A glutamate on one of the target's helices stood out in this site, because the starting binder met it with an aromatic ring, a salt bridge and a hydrogen bond to its backbone. The target was a putative transcriptional regulator from Gammaproteobacteria, possibly a single domain of it, and the binder was a nanobody. Nothing was measured in a lab: every structure and every effect came from computation.

Target sequence: MVTNEDRADWHRVDIVAALHKQGLSIRELSVRSGLKPDTLKNALSRAYPKAERIIAEALGLTPETIWPSRYPNGRNTTTNPPSLMN

Starting nanobody: EVQLVESGGGVVQPGGSLRLSCAASGFTGEIANMYWYRQAAGIERELIASIFASGRIYYVDSVKGRFTISRDNSENTMYLQMNSLRAEDTGLYYCTALERYDSGGGYQVDFYWGQGTLVTVSS

Modelled complex:
Amino acid sequence: MVTNEDRADWHRVDIVAALHKQGLSIRELSVRSGLKPDTLKNALSRAYPKAERIIAEALGLTPETIWPSRYPNGRNTTTNPPSLMN
Amino acid sequence: EVQLVESGGGVVQPGGSLRLSCAASGFTGEIANMYWYRQAAGIERELIASIFASGRIYYVDSVKGRFTISRDNSENTMYLQMNSLRAEDTGLYYCTALERYDSGGGYQVDFYWGQGTLVTVSS
């Protein structure tokens, strides 16, 4: 059966709530991952493949399940996101 | 419904070792991630070790190098080998798990807690 919802991104509130059910804030997850406390939350606002993988792993999901709009072919379309270190 | 049953807690001297086990049953989807938490008296519970669905493992700094998390191939039982135990490791140790399953239009995740097994490190 085909559903009409297979392309919808999770709302940021639902991502935060799913982490919170585990007793985990996105800030705590960021620190546990070796990042600055505010770094992971950037994935809630924009494409950030490394942060997306960290969040998805914590939820037991893939990034394309949480943000299908960012992975139109099931893969991130950017292998090296822009950075100042480029 | 998912049940998580811990065992292996006890009393041990500083520098000693314990091995905790956690058996999961009653799941209808997949048990994806599994975790160990601990709670000392008067302190909020603390995540100490994770084993992710991918097989990747995470430890907090306070246990890294002393504790080893593992999971059997069936993904039904998780273990925590605790070596070089210290007084500050005393607490109630909880097994936890994420269950994931398809709910007809996307995945759903649920998070479960065991009842805990007590570890006391005292001289």

Numbering ran sequentially along each chain, without an antibody scheme. That glutamate, target E57, lay against binder F52 and paired with binder R56, both in the second binding loop, CDR2. In CDR1, N33 hydrogen-bonded to the backbone of target E57 and A58. CDR3 laid L98, Y107 and V109 over target L59, L61 and T65, while its R100 reached target G60 and its F111 covered target K21 and Q22. Each round began from the best design so far, called the parent sequence.

In round 1, the binder was changed by F52→Y/F111→Q, and predicted binding was impaired. The phenylalanines had rested on target E57 and on target K21 and Q22, polar residues whose carbon stems can still support a ring. The variant could not be placed reliably, so its contacts were unknown, and neither replacement could be singled out.

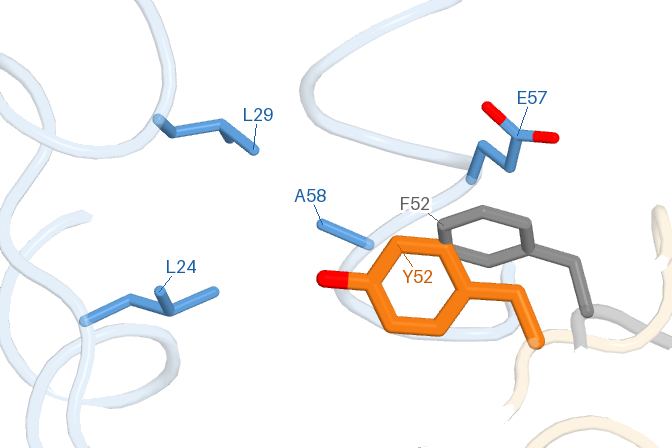
Binder F52→Y, with the old side chain in gray, the new one in orange, and target L24, L29, E57 and A58 in blue. In every panel, a dashed line is a polar contact in that particular model; a bond that most other predictions lack is treated as absent in the text.

Round 2 examined A32→T in CDR1. Modelled binding was essentially unaffected. Alanine had only grazed target G60, and the larger threonine did likewise. The hydrogen bond from binder R100 to the G60 backbone disappeared without an evident cost. The parent sequence was kept.

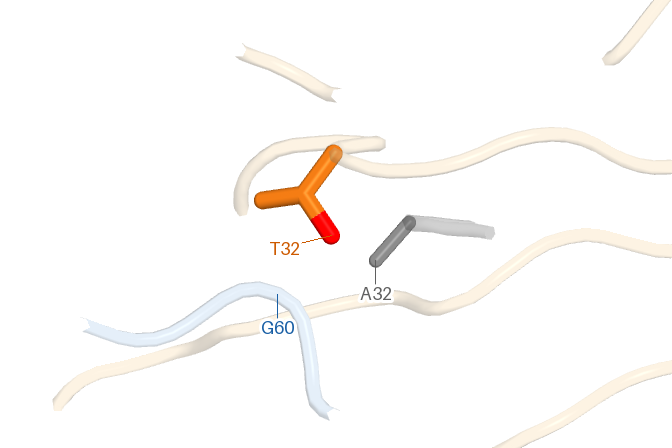
Binder A32→T beside target G60.

Modelling suggested that, upon F52→R/Y58→E/F111→H in round 3, the binder lost much of its affinity. The original rings had leaned on target E57, R32 and the K21 and Q22 pair, respectively. Arginine opposite glutamate and glutamate opposite arginine look complementary on paper, yet no dependable complex emerged. Matching charges may have been a poor substitute for broad ring surfaces, although the histidine could also have been responsible.

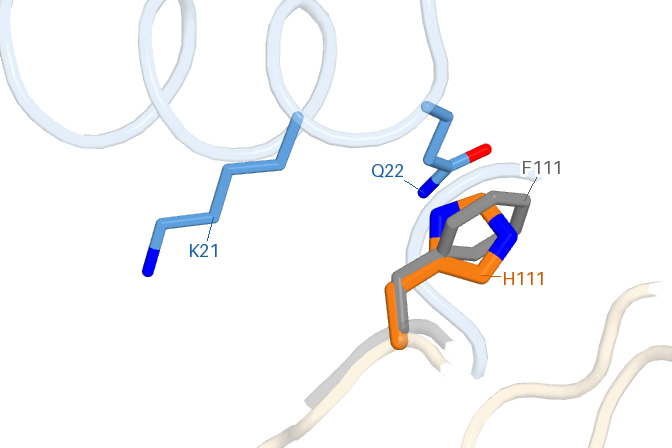
Binder F111→H near target K21 and Q22, with the variant laid onto the parent's pose.

The Y58→I/R100→W/F111→Y mutant of round 4 honestly looked like a large step backward in predicted binding. In the parent sequence, these positions had touched target R32, the G60 backbone, and K21 and Q22. With all of them altered and the new arrangement uncertain, the loss could not be apportioned.

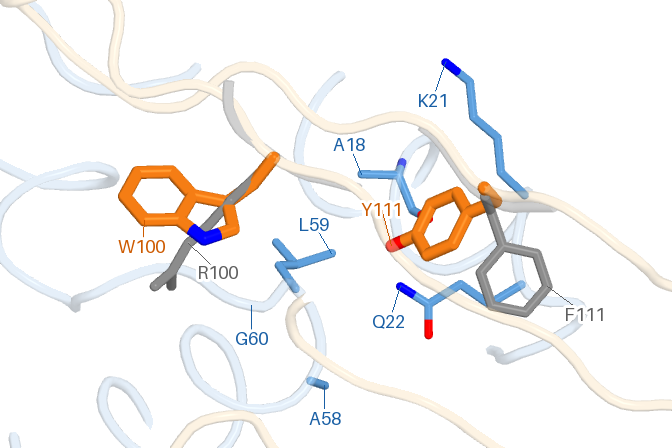
Binder F111→Y/R100→W overlaid on the parent's pose, with target A18, K21, Q22, A58, L59 and G60.

Round 5 concerned N33→H/L98→D: computed binding worsened greatly. Binder N33 had bonded to the backbone of target E57 and A58, and binder L98 had nestled against target L59. No trustworthy placement remained. Histidine may not have reproduced the amide's geometry, and aspartate is costly to strip of water beside a leucine, but neither was tested alone.

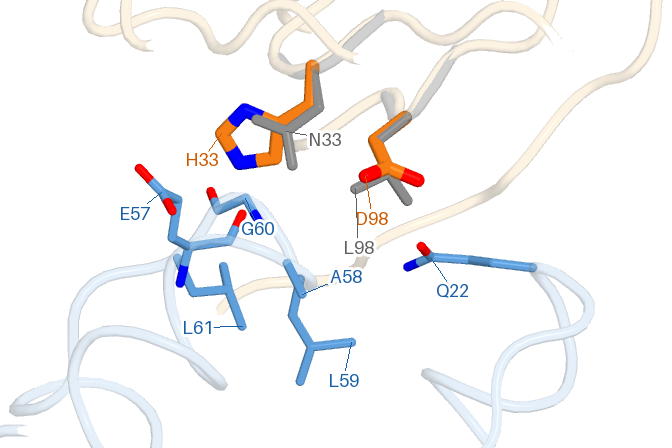
Binder N33→H/L98→D overlaid on the parent's pose, with target Q22 and E57 through L61.

In round 6, the binder received F52→Y/A53→S/V109→I, with no net effect on predicted binding. Binder Y52 added target A58 to its E57 contact, and binder I109 reached target L59 as well as L61, while position 53 still had no lasting partner. The binder shifted, and its S54 gained a hydrogen bond to target E57. These extra contacts did not amount to a better design, and the replacements were dropped.

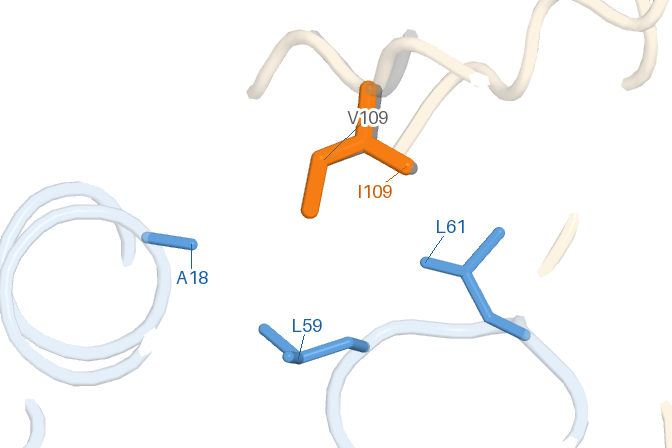
Binder V109→I with target A18, L59 and L61.

Round 7 examined R100→L. Modelled binding was sharply diminished. Arginine had hydrogen-bonded to the backbone of target G60, which a leucine side chain cannot do, and the variant had no well-defined position on the target. Since that bond had vanished harmlessly in round 2, arginine's charge or reach probably mattered beyond the bond itself.

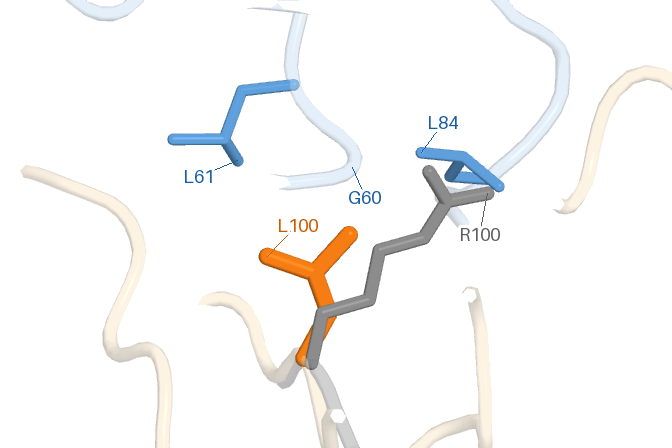
Binder R100→L with target G60, L61 and L84.

Modelling suggested that, upon F52→Y/L98→Q in round 8, the binder lost affinity. The parent's contacts here had been with target E57 and L59, and the variant's were too uncertain to read. A polar amide would plausibly suit target L59 less well than leucine did, in keeping with round 5, but the tyrosine might have shared the blame.

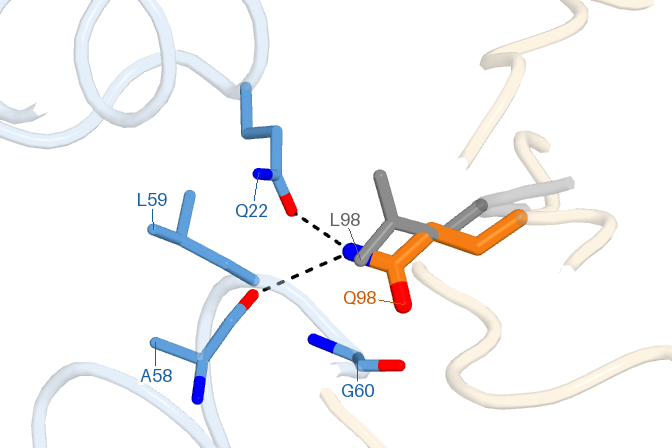
Binder L98→Q with target Q22, A58, L59 and G60.

In round 9, the F52→Y/S54→N/F111→T mutant looked like a major setback for predicted binding. Binder F52 had rested on target E57, and binder S54 had just brushed it. Threonine was probably too short to cover target K21 and Q22 as F111 had, though no credible complex was available to check this.

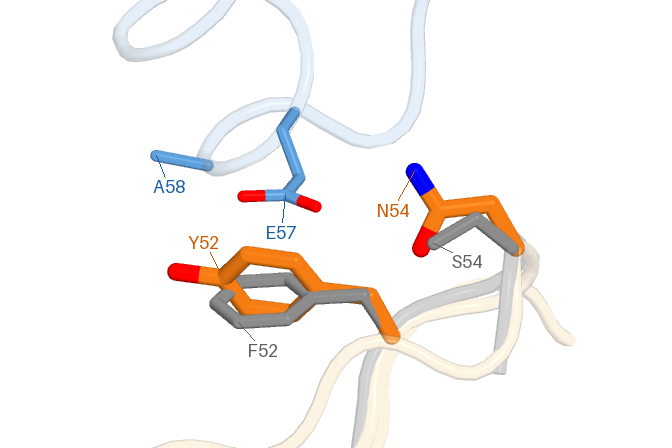
Binder F52→Y/S54→N overlaid on the parent's pose, beside target E57 and A58.

Round 10 concerned D102→L in CDR3: computed binding improved. Neither aspartate nor leucine touched the target consistently, so the contacts did not explain the gain. Removing a negative charge or altering the loop's preferred shape might have helped. This variant became the parent sequence.

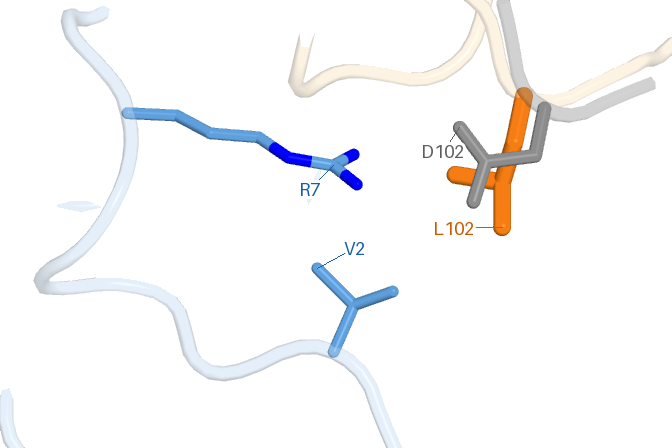
Binder D102→L with target V2 and R7.

In round 11, the binder was changed by F52→Y/R100→Q, and a severe impairment of predicted binding followed. In this parent, F52 still lay on target E57, and R100 both bonded to the target's G60 backbone and ran along its L61. The variant found no convincing fit. Glutamine can donate hydrogen bonds but is shorter than arginine and uncharged, which fitted the reading of round 7.

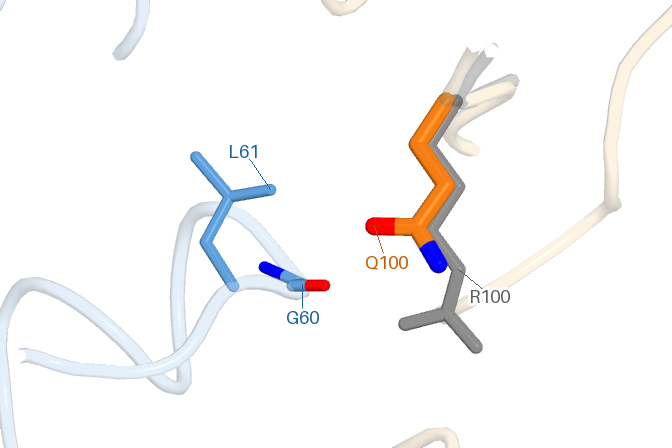
Binder R100→Q beside target G60 and L61.

Round 12 examined G105→S/F111→R. Modelled binding was greatly diminished. Binder G105 had only skimmed target R7, whereas F111 had covered target K21 and Q22. The new geometry was unresolved, but arginine would have removed the aromatic ring and brought a positive charge near a lysine, making it the likelier culprit.

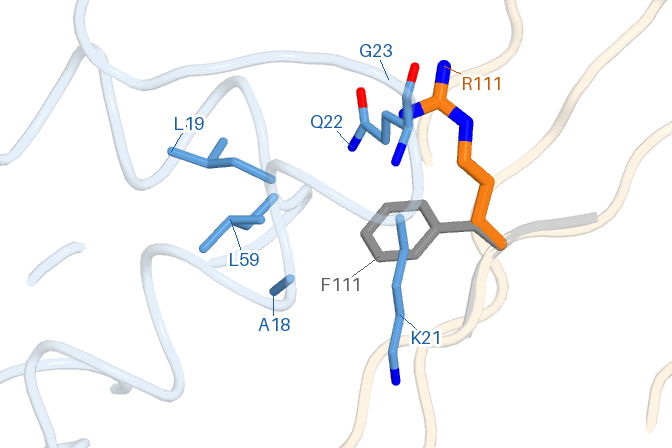
Binder F111→R overlaid on the parent's pose, among target A18, L19, K21, Q22, G23 and L59.

Modelling suggested that, upon F52→Y alone in round 13, the binder lost affinity. Tyrosine sat on target E57 as phenylalanine had, and binder S54 again gained a hydrogen bond to that glutamate. The contacts thus gave no clear reason for the decline, although this round did isolate the added hydroxyl as unfavorable in this parent.

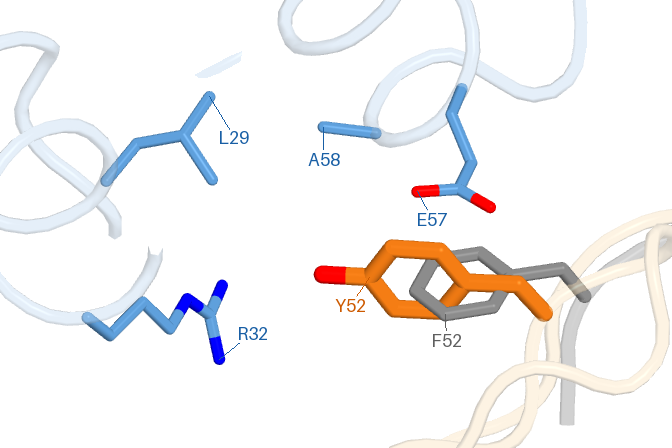
Binder F52→Y with target L29, R32, E57 and A58.

The F52→Y/S103→R/G106→R mutant of round 14 honestly looked like an improvement in predicted binding. Binder position 52 stayed on target E57, position 103 remained without a steady partner, and R106 came into glancing contact with target A8 as the binder shifted. Because tyrosine alone had hurt, one or both arginines probably supplied the gain, perhaps through attraction to the target's acidic E5, D6 and D9. All three replacements entered the parent sequence.

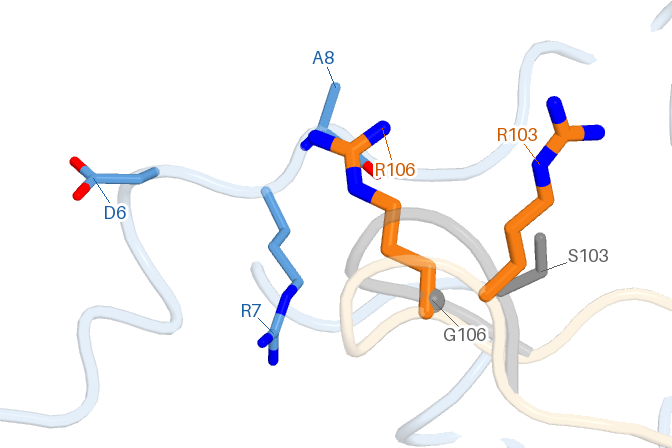
Binder G106→R/S103→R with target D6, R7 and A8.

Round 15 concerned Y52→D/Y58→H/F111→K: computed binding worsened greatly, and no reliable arrangement was found. Binder Y58 had by now been only lightly in touch with target R32. The other replacements each traded a ring for a charge matching its neighbor, aspartate by target E57 and lysine by target K21, so repulsion may have compounded the loss of surface.

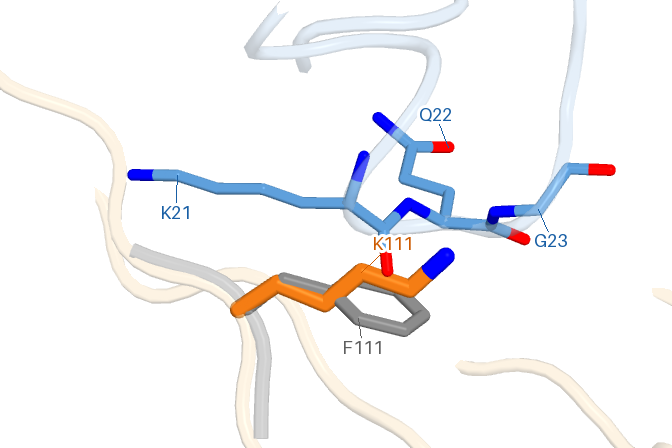
Binder F111→K overlaid on the parent's pose, near target K21, Q22 and G23.

In round 16, the binder was changed by R100→W, and predicted binding was heavily impaired. Arginine had engaged the backbone of target G60 and lain against L61, whereas the tryptophan variant could not be positioned with any certainty. As with leucine, hydrophobic surface apparently could not stand in for a long, flexible, positive side chain.

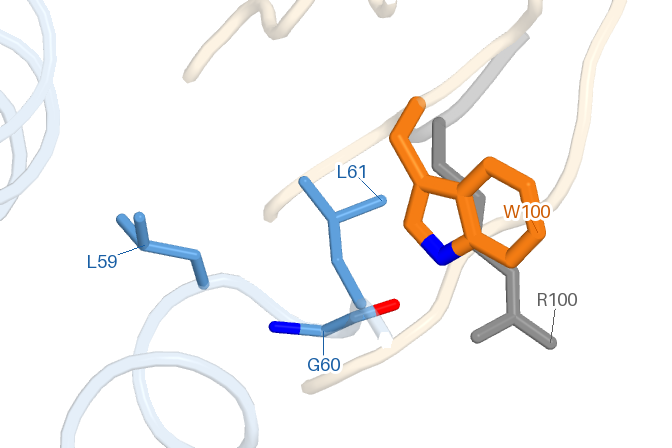
Binder R100→W overlaid on the parent's pose, with target L59, G60 and L61.

Round 17 examined Y52→F/G105→S. Modelled binding was enhanced. The restored phenylalanine kept the contact with target E57. Where glycine had had no stable partner, binder S105 touched and hydrogen-bonded to target D6, a natural pairing of hydroxyl and carboxylate, and binder R106 gained a bond to the backbone of target E5. Round 13 argued for the phenylalanine and the new bonds for the serine, so either or both may have helped. Both were carried forward.

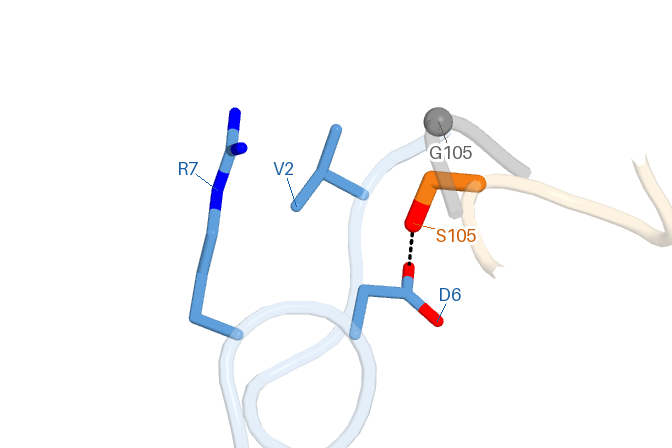
Binder G105→S with target V2, D6 and R7.

Modelling suggested that, upon F52→L/F111→E in round 18, the binder lost a great deal of affinity. The rings that had met target E57, K21 and Q22 were gone, and the variant's placement was doubtful. Glutamate might in principle have paired with target K21, but any such attraction was evidently insufficient.

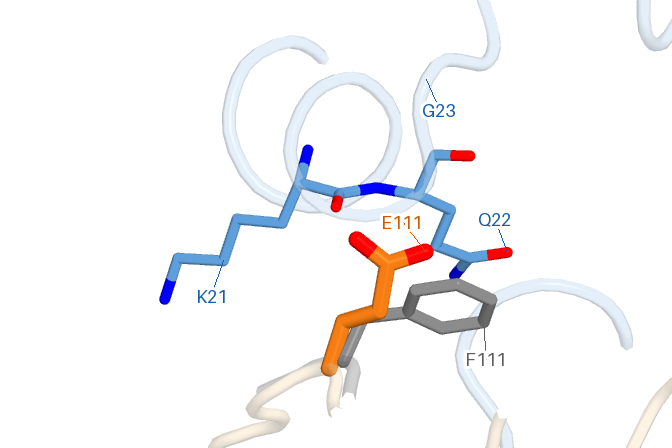
Binder F111→E overlaid on the parent's pose, beside target K21, Q22 and G23.

The best design overall came from round 17 and differed from the start by D102→L/S103→R/G105→S/G106→R, all in CDR3. It ranked far above the start, although its predicted interface carried only moderate confidence.

Final nanobody: EVQLVESGGGVVQPGGSLRLSCAASGFTGEIANMYWYRQAAGIERELIASIFASGRIYYVDSVKGRFTISRDNSENTMYLQMNSLRAEDTGLYYCTALERYLRGSRYQVDFYWGQGTLVTVSS

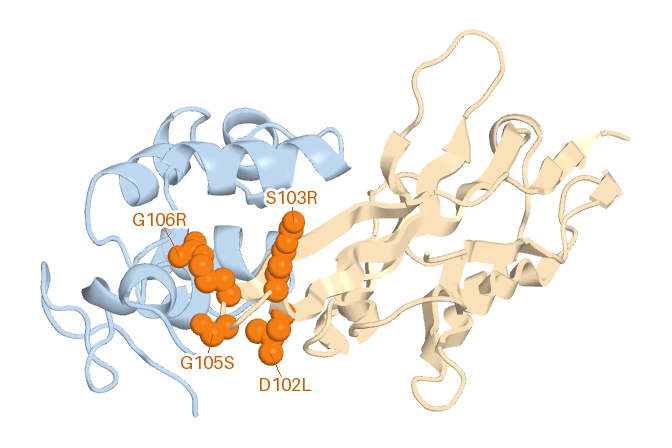
The whole final complex, with the target pale blue, the binder pale orange and the side chains that differ from the start as orange spheres.

The predictions favored a binder that held the target from E57 through L61 while covering K21 and Q22. The clearest preference was for arginine at binder 100, by target G60 and L61, where leucine and tryptophan each caused a large loss. Phenylalanine was preferred at binder 52 over target E57, with tyrosine tolerated in some combinations. Binder F111 on target K21 and Q22, L98 on target L59 and N33 on the target backbone also seemed worth keeping, since every variant altering them fared worse, though always alongside other replacements. The final model also included salt bridges from binder R56 to target E57 and binder D110 to target K21, neither probed by a replacement, with binder Y107 and V109 against target L61.

The room for predicted improvement lay in binder positions 102 to 106, which favored leucine over aspartate at 102 and, within combined replacements, arginines at 103 and 106 and a serine at 105 facing target D6. The predictions argued against replacing R100, making L98 polar, or trading the interface rings for charged or small polar side chains, even where the charges looked complementary.